# Mutating a minibinder against a bacterial polysaccharide biosynthesis/export protein

The target is a bacterial protein of the polysaccharide biosynthesis/export family.

Target sequence: MTDLIRVSVWRNPELSVEVPVRSDGMVSVPLIDDVYAAGLTPPELKEVVTRELSEFVTAPDVTIIVLQMNSRFISVIGEVRRENRISLTQDLRVLEAIALAGGFTTFADKGDVRVVRRQSDGSETTYEFDYNAYVRGRAAGTNMVLQPGDTIIVPE

Starting binder sequence: SNEDFVEEILDEFFEIMDEFMDTGDDEKFEQDYEELMQKLEQYNESHDDLSEEERQQFQEMYAALEHLAYEFFRRR

All structures here are computed, and the effects on binding are predictions that have not been tested experimentally.

## Variant 1: L68F

Binder residue L68, on helix 3, rests against the target's E96, and this mutation swaps it for a larger, aromatic side chain. The change is predicted to be tolerated but brings no gain, so the parent sequence, meaning the best design so far, remains the starting one.

F68 reaches the target's L92 and L100 as well as E96. However, binder H67 loses its hydrogen bond to E96, and binder R75 loses its bond to the backbone of target S87. The added packing and the lost polar contacts may roughly cancel.

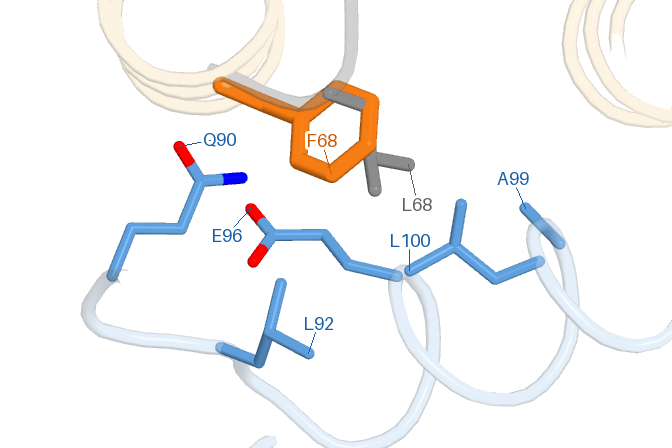
L68F near target L92, E96 and L100, with the old side chain in gray, the new one in orange and target residues in blue. Only one of the repeated predictions is pictured each time, with dashes for its possible hydrogen bonds; the discussion ignores those that don't recur across predictions.

## Variant 2: L10F and F14L

These mutations exchange a leucine and a phenylalanine on binder helix 1. L10 touches the target's Y131, while F14 sits among target L95, A99, G103, F104 and Y131. The variant is predicted to bind more weakly and is set aside.

No reliable bound arrangement emerges, so there are no new contacts to inspect. The amino acid composition is unchanged, which suggests that the placement of the aromatic ring matters.

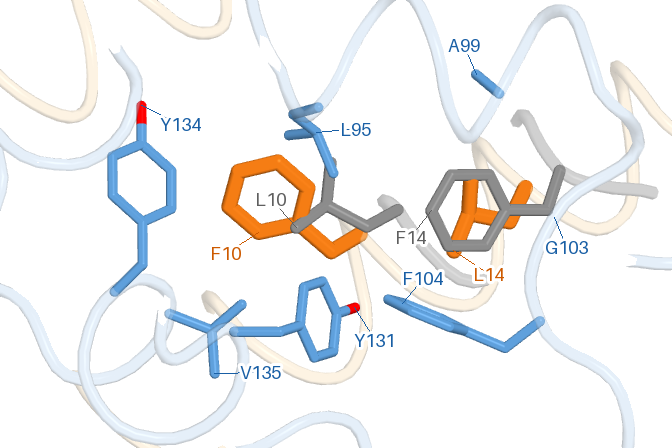
L10F and F14L beside target L95, A99, F104 and Y131.

## Variant 3: E53M

E53, on binder helix 3, has no lasting contact with the target. With methionine in its place, the variant scores about level with the parent sequence and is not kept.

M53 does touch the target's G137. A loop glycine offers little surface to bury, which may be why the contact adds so little.

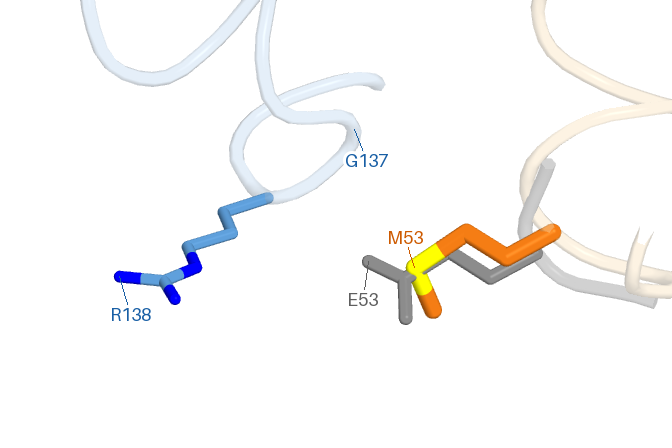
E53M next to target G137 and R138.

## Variant 4: M21N and E53T

Binder M21, which lies against target R82 and L100, becomes a shorter, polar asparagine, while the unengaged E53 becomes threonine. Predicted binding is essentially unchanged, and the parent sequence stays.

N21 keeps R82 but loses L100, and T53 touches target G137. Binder Q57 and E60 also pick up contacts with target Y134, so small gains may offset small losses.

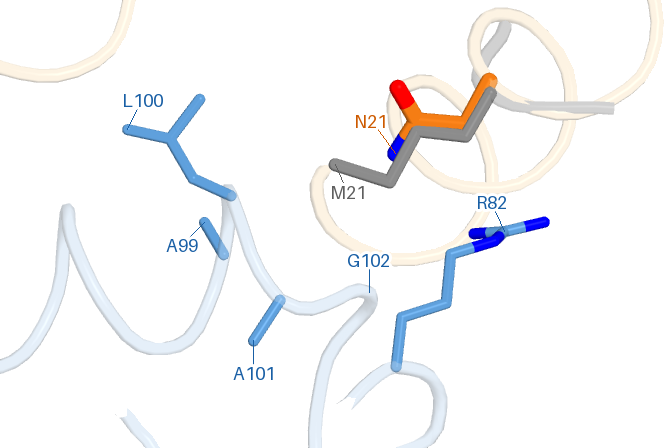
M21N near target R82 and L100.

## Variant 5: Q57H and L68V

Both mutations fall on binder helix 3. Q57 hydrogen-bonds to the backbone of target V135 and touches G137, while L68 meets target E96. Together they are predicted to improve binding greatly, and both enter the parent sequence.

H57 bonds to the backbone of target Y134 and lies against both Y134 and G137. V68, although smaller than leucine, contacts target A99 and L100 in addition to E96. The histidine ring may suit a site that offers both a backbone partner and an aromatic neighbor, and valine may let the helices nest more closely. Neither mutation is tested alone, so the credit cannot be divided.

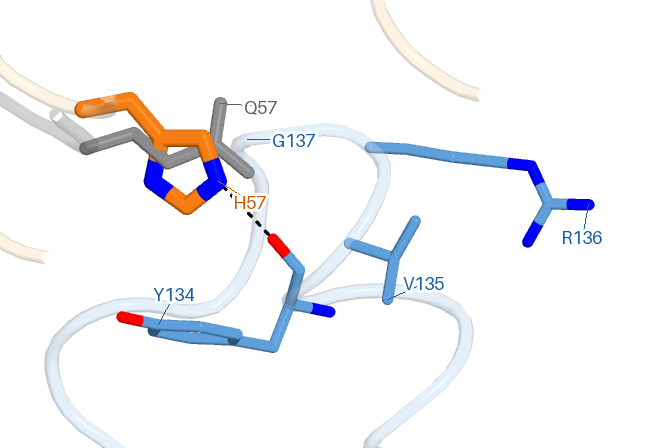
Q57H beside target Y134, V135 and G137.

## Variant 6: M17Q

In the new parent sequence, binder M17 only grazes target A99 and L100. Glutamine is similar in length but polar, and the mutation is predicted to be severely damaging.

The variant has no dependable modeled position on the target, and M17 is retained. Its light contacts do not explain so large an effect. One possibility is that an amide is costly to bury where the binder's core meets a nonpolar patch of the target.

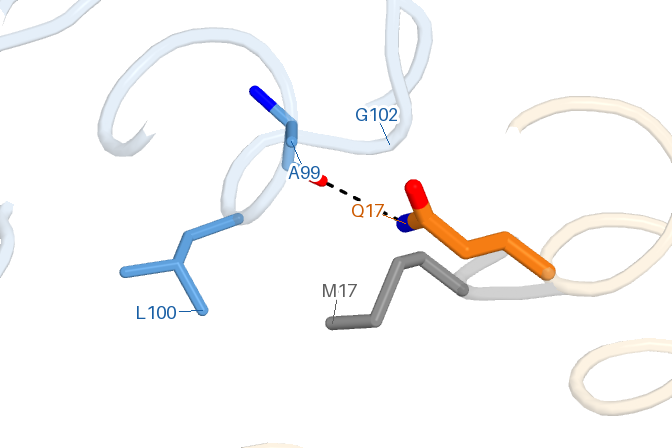
M17Q near target A99, L100 and G102.

## Variant 7: E3L

E3, near the start of binder helix 1, lies along target R136 and forms a salt bridge with it. The leucine variant scores below the parent sequence and is dropped.

L3 still touches R136 but cannot pair with its charge. A salt bridge gained between binder D18 and target R81 apparently does not compensate, which suggests that the negative charge at position 3 is useful.

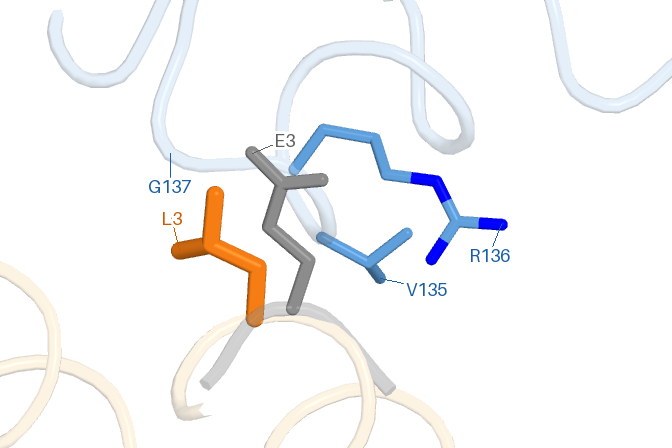
E3L near target R136, with the old binder superimposed on the new pose.

## Variant 8: F20L

F20, on binder helix 1, makes no persistent contact with the target. With leucine there, the binder is predicted to bind much more tightly, and F20L is carried forward.

L20 makes no persistent contact either, so the interface contacts do not account for the gain. A smaller side chain might let the binder's own helices settle into a shape that fits the target better.

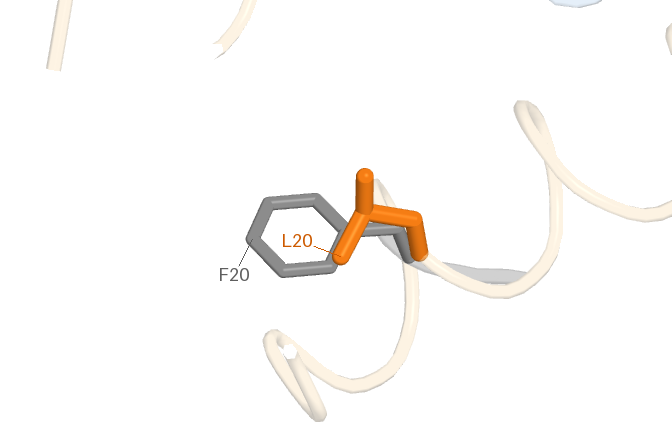
F20L, with no target residue near enough to be shown.

## Variant 9: L10F and F13Y

Binder L10 now contacts target Y131 and Y134, and binder F13 rests on target A99. Enlarging the first and adding a hydroxyl to the second is predicted to impair binding sharply, so neither change is kept.

F10 touches target L95, Y134 and V135 but no longer Y131, and Y13 only brushes A99. Both variants containing L10F have fared worse, consistent with a ring fitting poorly there. Each carries a second mutation, however, and here a hydroxyl in nonpolar surroundings could also be responsible.

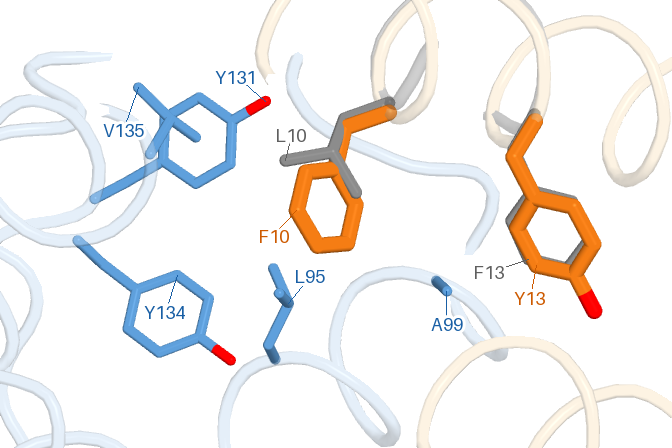
L10F and F13Y among target L95, A99, Y131, Y134 and V135.

## Variant 10: M21Y

Binder M21, still against target R82 and L100, is replaced by tyrosine. The variant is predicted to bind more weakly, and methionine stays.

Y21 preserves both contacts and adds a hydrogen bond to the backbone of L100, so the contacts alone do not explain the decline. Since the smaller asparagine is tolerated in variant 4, the rigid ring may be awkward to accommodate. A new hydrogen bond must also repay the cost of stripping water from its partners.

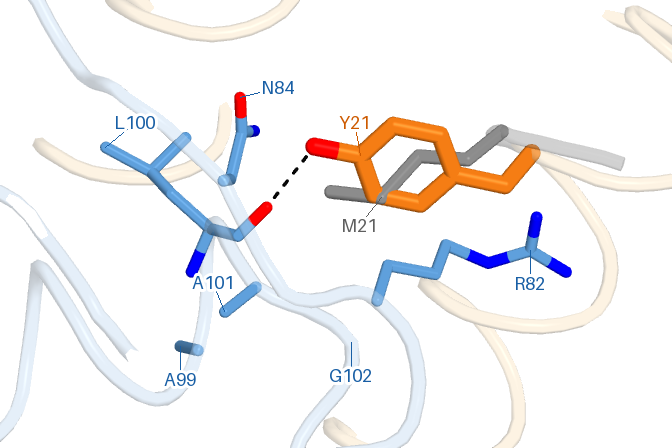
M21Y beside target R82, L100 and G102.

## Variant 11: F14L and H57R

Binder F14 occupies the pocket formed by target L95, A99, G103, F104 and Y131, while binder H57 engages target Y134 and G137. Changing them to leucine and arginine gives a variant that scores far below the parent sequence and is discarded.

The modeled complex is too uncertain to assign contacts, as with the earlier F14L variant. Leucine may underfill the pocket, although losing the histidine could contribute too.

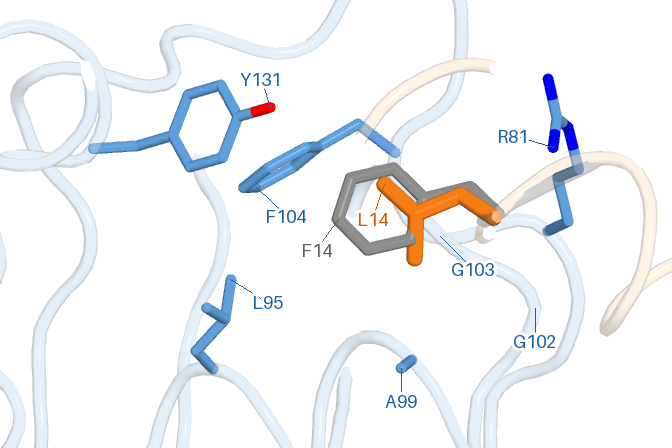
F14L among target L95, A99, F104 and Y131, with the variant superimposed on the earlier design's pose.

## Variant 12: F14G and R74Q

Here binder F14 loses its pocket-filling side chain altogether, and binder R74, which has no stable target contact, becomes glutamine. The pair is predicted to be highly damaging and is not adopted.

Again, no trustworthy binding mode appears. Glycine would leave the pocket empty and tends to destabilize helices, making F14G the likelier cause, though it is not tested alone.

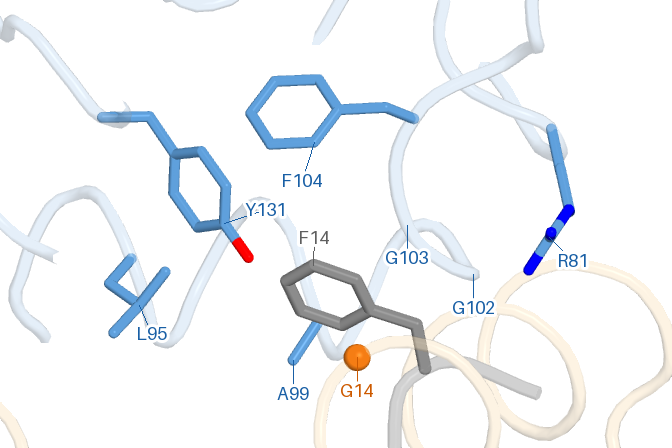
F14G near target L95, F104 and Y131, with the variant overlaid on the earlier design's pose.

## Variant 13: A64K and V68L

Binder A64 touches target E96, and binder V68 contacts target E96, A99 and L100. This variant introduces lysine at 64 and restores leucine at 68. It is predicted to bind far more weakly, leaving the parent sequence unchanged.

K64 lies against E96 without forming a salt bridge, despite their opposite charges. L68 touches target L92 and E96 but gives up A99 and L100. Losing that nonpolar packing, burying an unpaired charge, or both could explain the result.

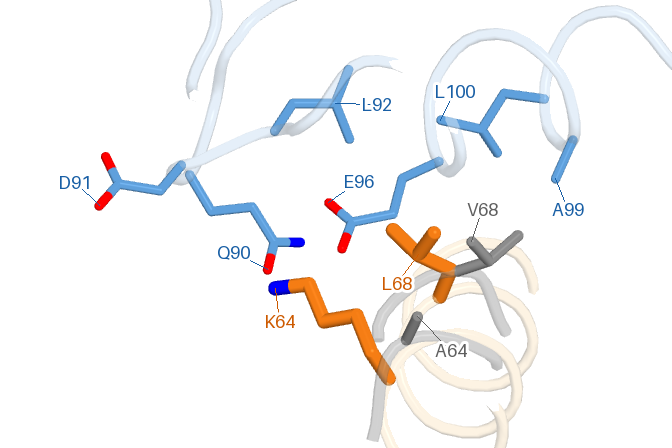
A64K and V68L facing target L92, E96, A99 and L100.

## Variant 14: V68W

Binder V68, seated against target E96, A99 and L100, is now changed on its own to tryptophan. This is predicted to impair binding severely, so valine remains.

W68 spreads across target Q90, L92, E96 and L100 and hydrogen-bonds to E96, but it misses A99. Binder H67 also loses its own bond to E96. Of the residues tried at 68, only valine packs against A99, which suggests that a close fit matters more here than a broad reach.

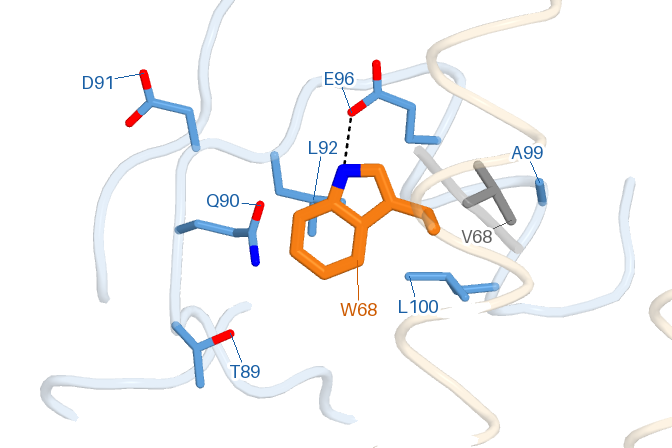
V68W near target Q90, L92, E96, A99 and L100.

## Variant 15: E7Y and L10R

Binder E7 only skims target Y131 and V135, whereas binder L10 nestles against target Y131 and Y134. With tyrosine at 7 and arginine at 10, the variant scores far below the parent sequence and is set aside.

The binder cannot be placed on the target with confidence. A plausible reason is that arginine brings a charge into a hydrophobic contact, though an effect of E7Y cannot be excluded.

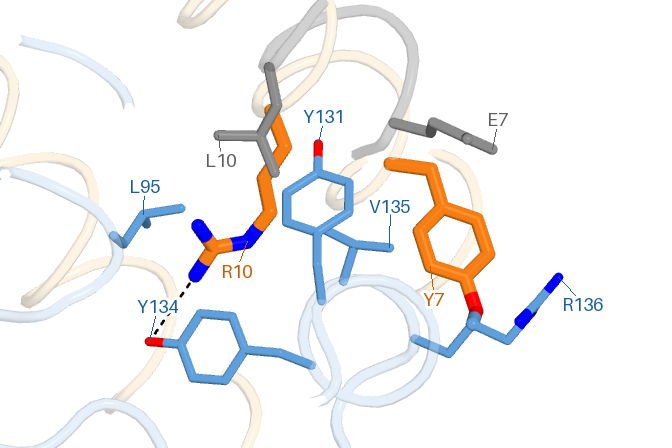
E7Y and L10R beside target Y131, Y134 and V135.

## Variant 16: E15D and A64M

Binder E15, which scarcely reaches target R81, is shortened to aspartate, and binder A64, next to target E96, is lengthened to methionine. The combination is predicted to be advantageous, and both mutations are kept.

D15 forms a salt bridge with R81, while M64 contacts target L95 and Y134 as well as E96. Aspartate may hold its charge in a better position, and the flexible, uncharged methionine may fill space that alanine leaves open. Either or both could supply the gain.

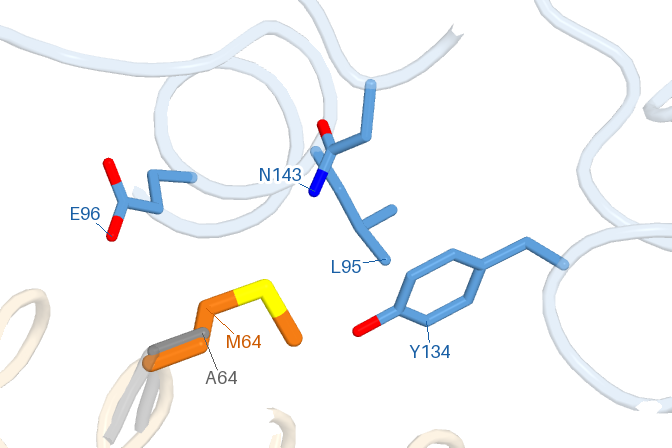
A64M among target L95, E96 and Y134.

## The final design: E15D, F20L, Q57H, A64M and L68V

Variant 16 is the best design overall. Its interface is modeled with confidence, and it is predicted to bind much more tightly than the starting binder.

Final sequence: SNEDFVEEILDEFFDIMDELMDTGDDEKFEQDYEELMQKLEQYNESHDDLSEEERQHFQEMYAMLEHVAYEFFRRR

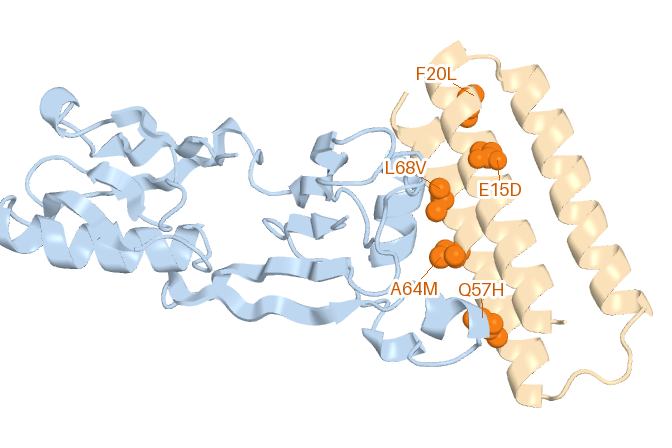
The final complex, with the target in pale blue, the binder in pale orange and the side chains that differ from the start as orange spheres.

## What this target wants from a binder

The predictions favor a closely fitted hydrophobic center. On binder helix 1, F14 fills the pocket around target L95, A99, F104 and Y131, with L10 against target Y131 and Y134. On helix 3, the favored combination has a flexible methionine at 64, a compact valine at 68 and a histidine at 57 that bonds to the backbone of target Y134. Binder M17 and L20 are also preferred despite little or no direct contact, so supporting positions deserve attention.

Around that center, the models favor acidic binder residues facing the target's arginines: E3 near R136, D15 with R81, and D18 and D22 with R82. Binder H67, R74 and R75 add hydrogen bonds to target E96, T89 and S87, respectively.

Single mutations argue against glutamine at binder position 17, leucine at 3, tyrosine at 21 and tryptophan at 68. Paired mutations argue, less directly, against shrinking F14, placing a ring or a positive charge at 10, and putting lysine at 64. Extra contacts alone do not reliably improve predicted binding, so the size and polarity of each side chain should match its site.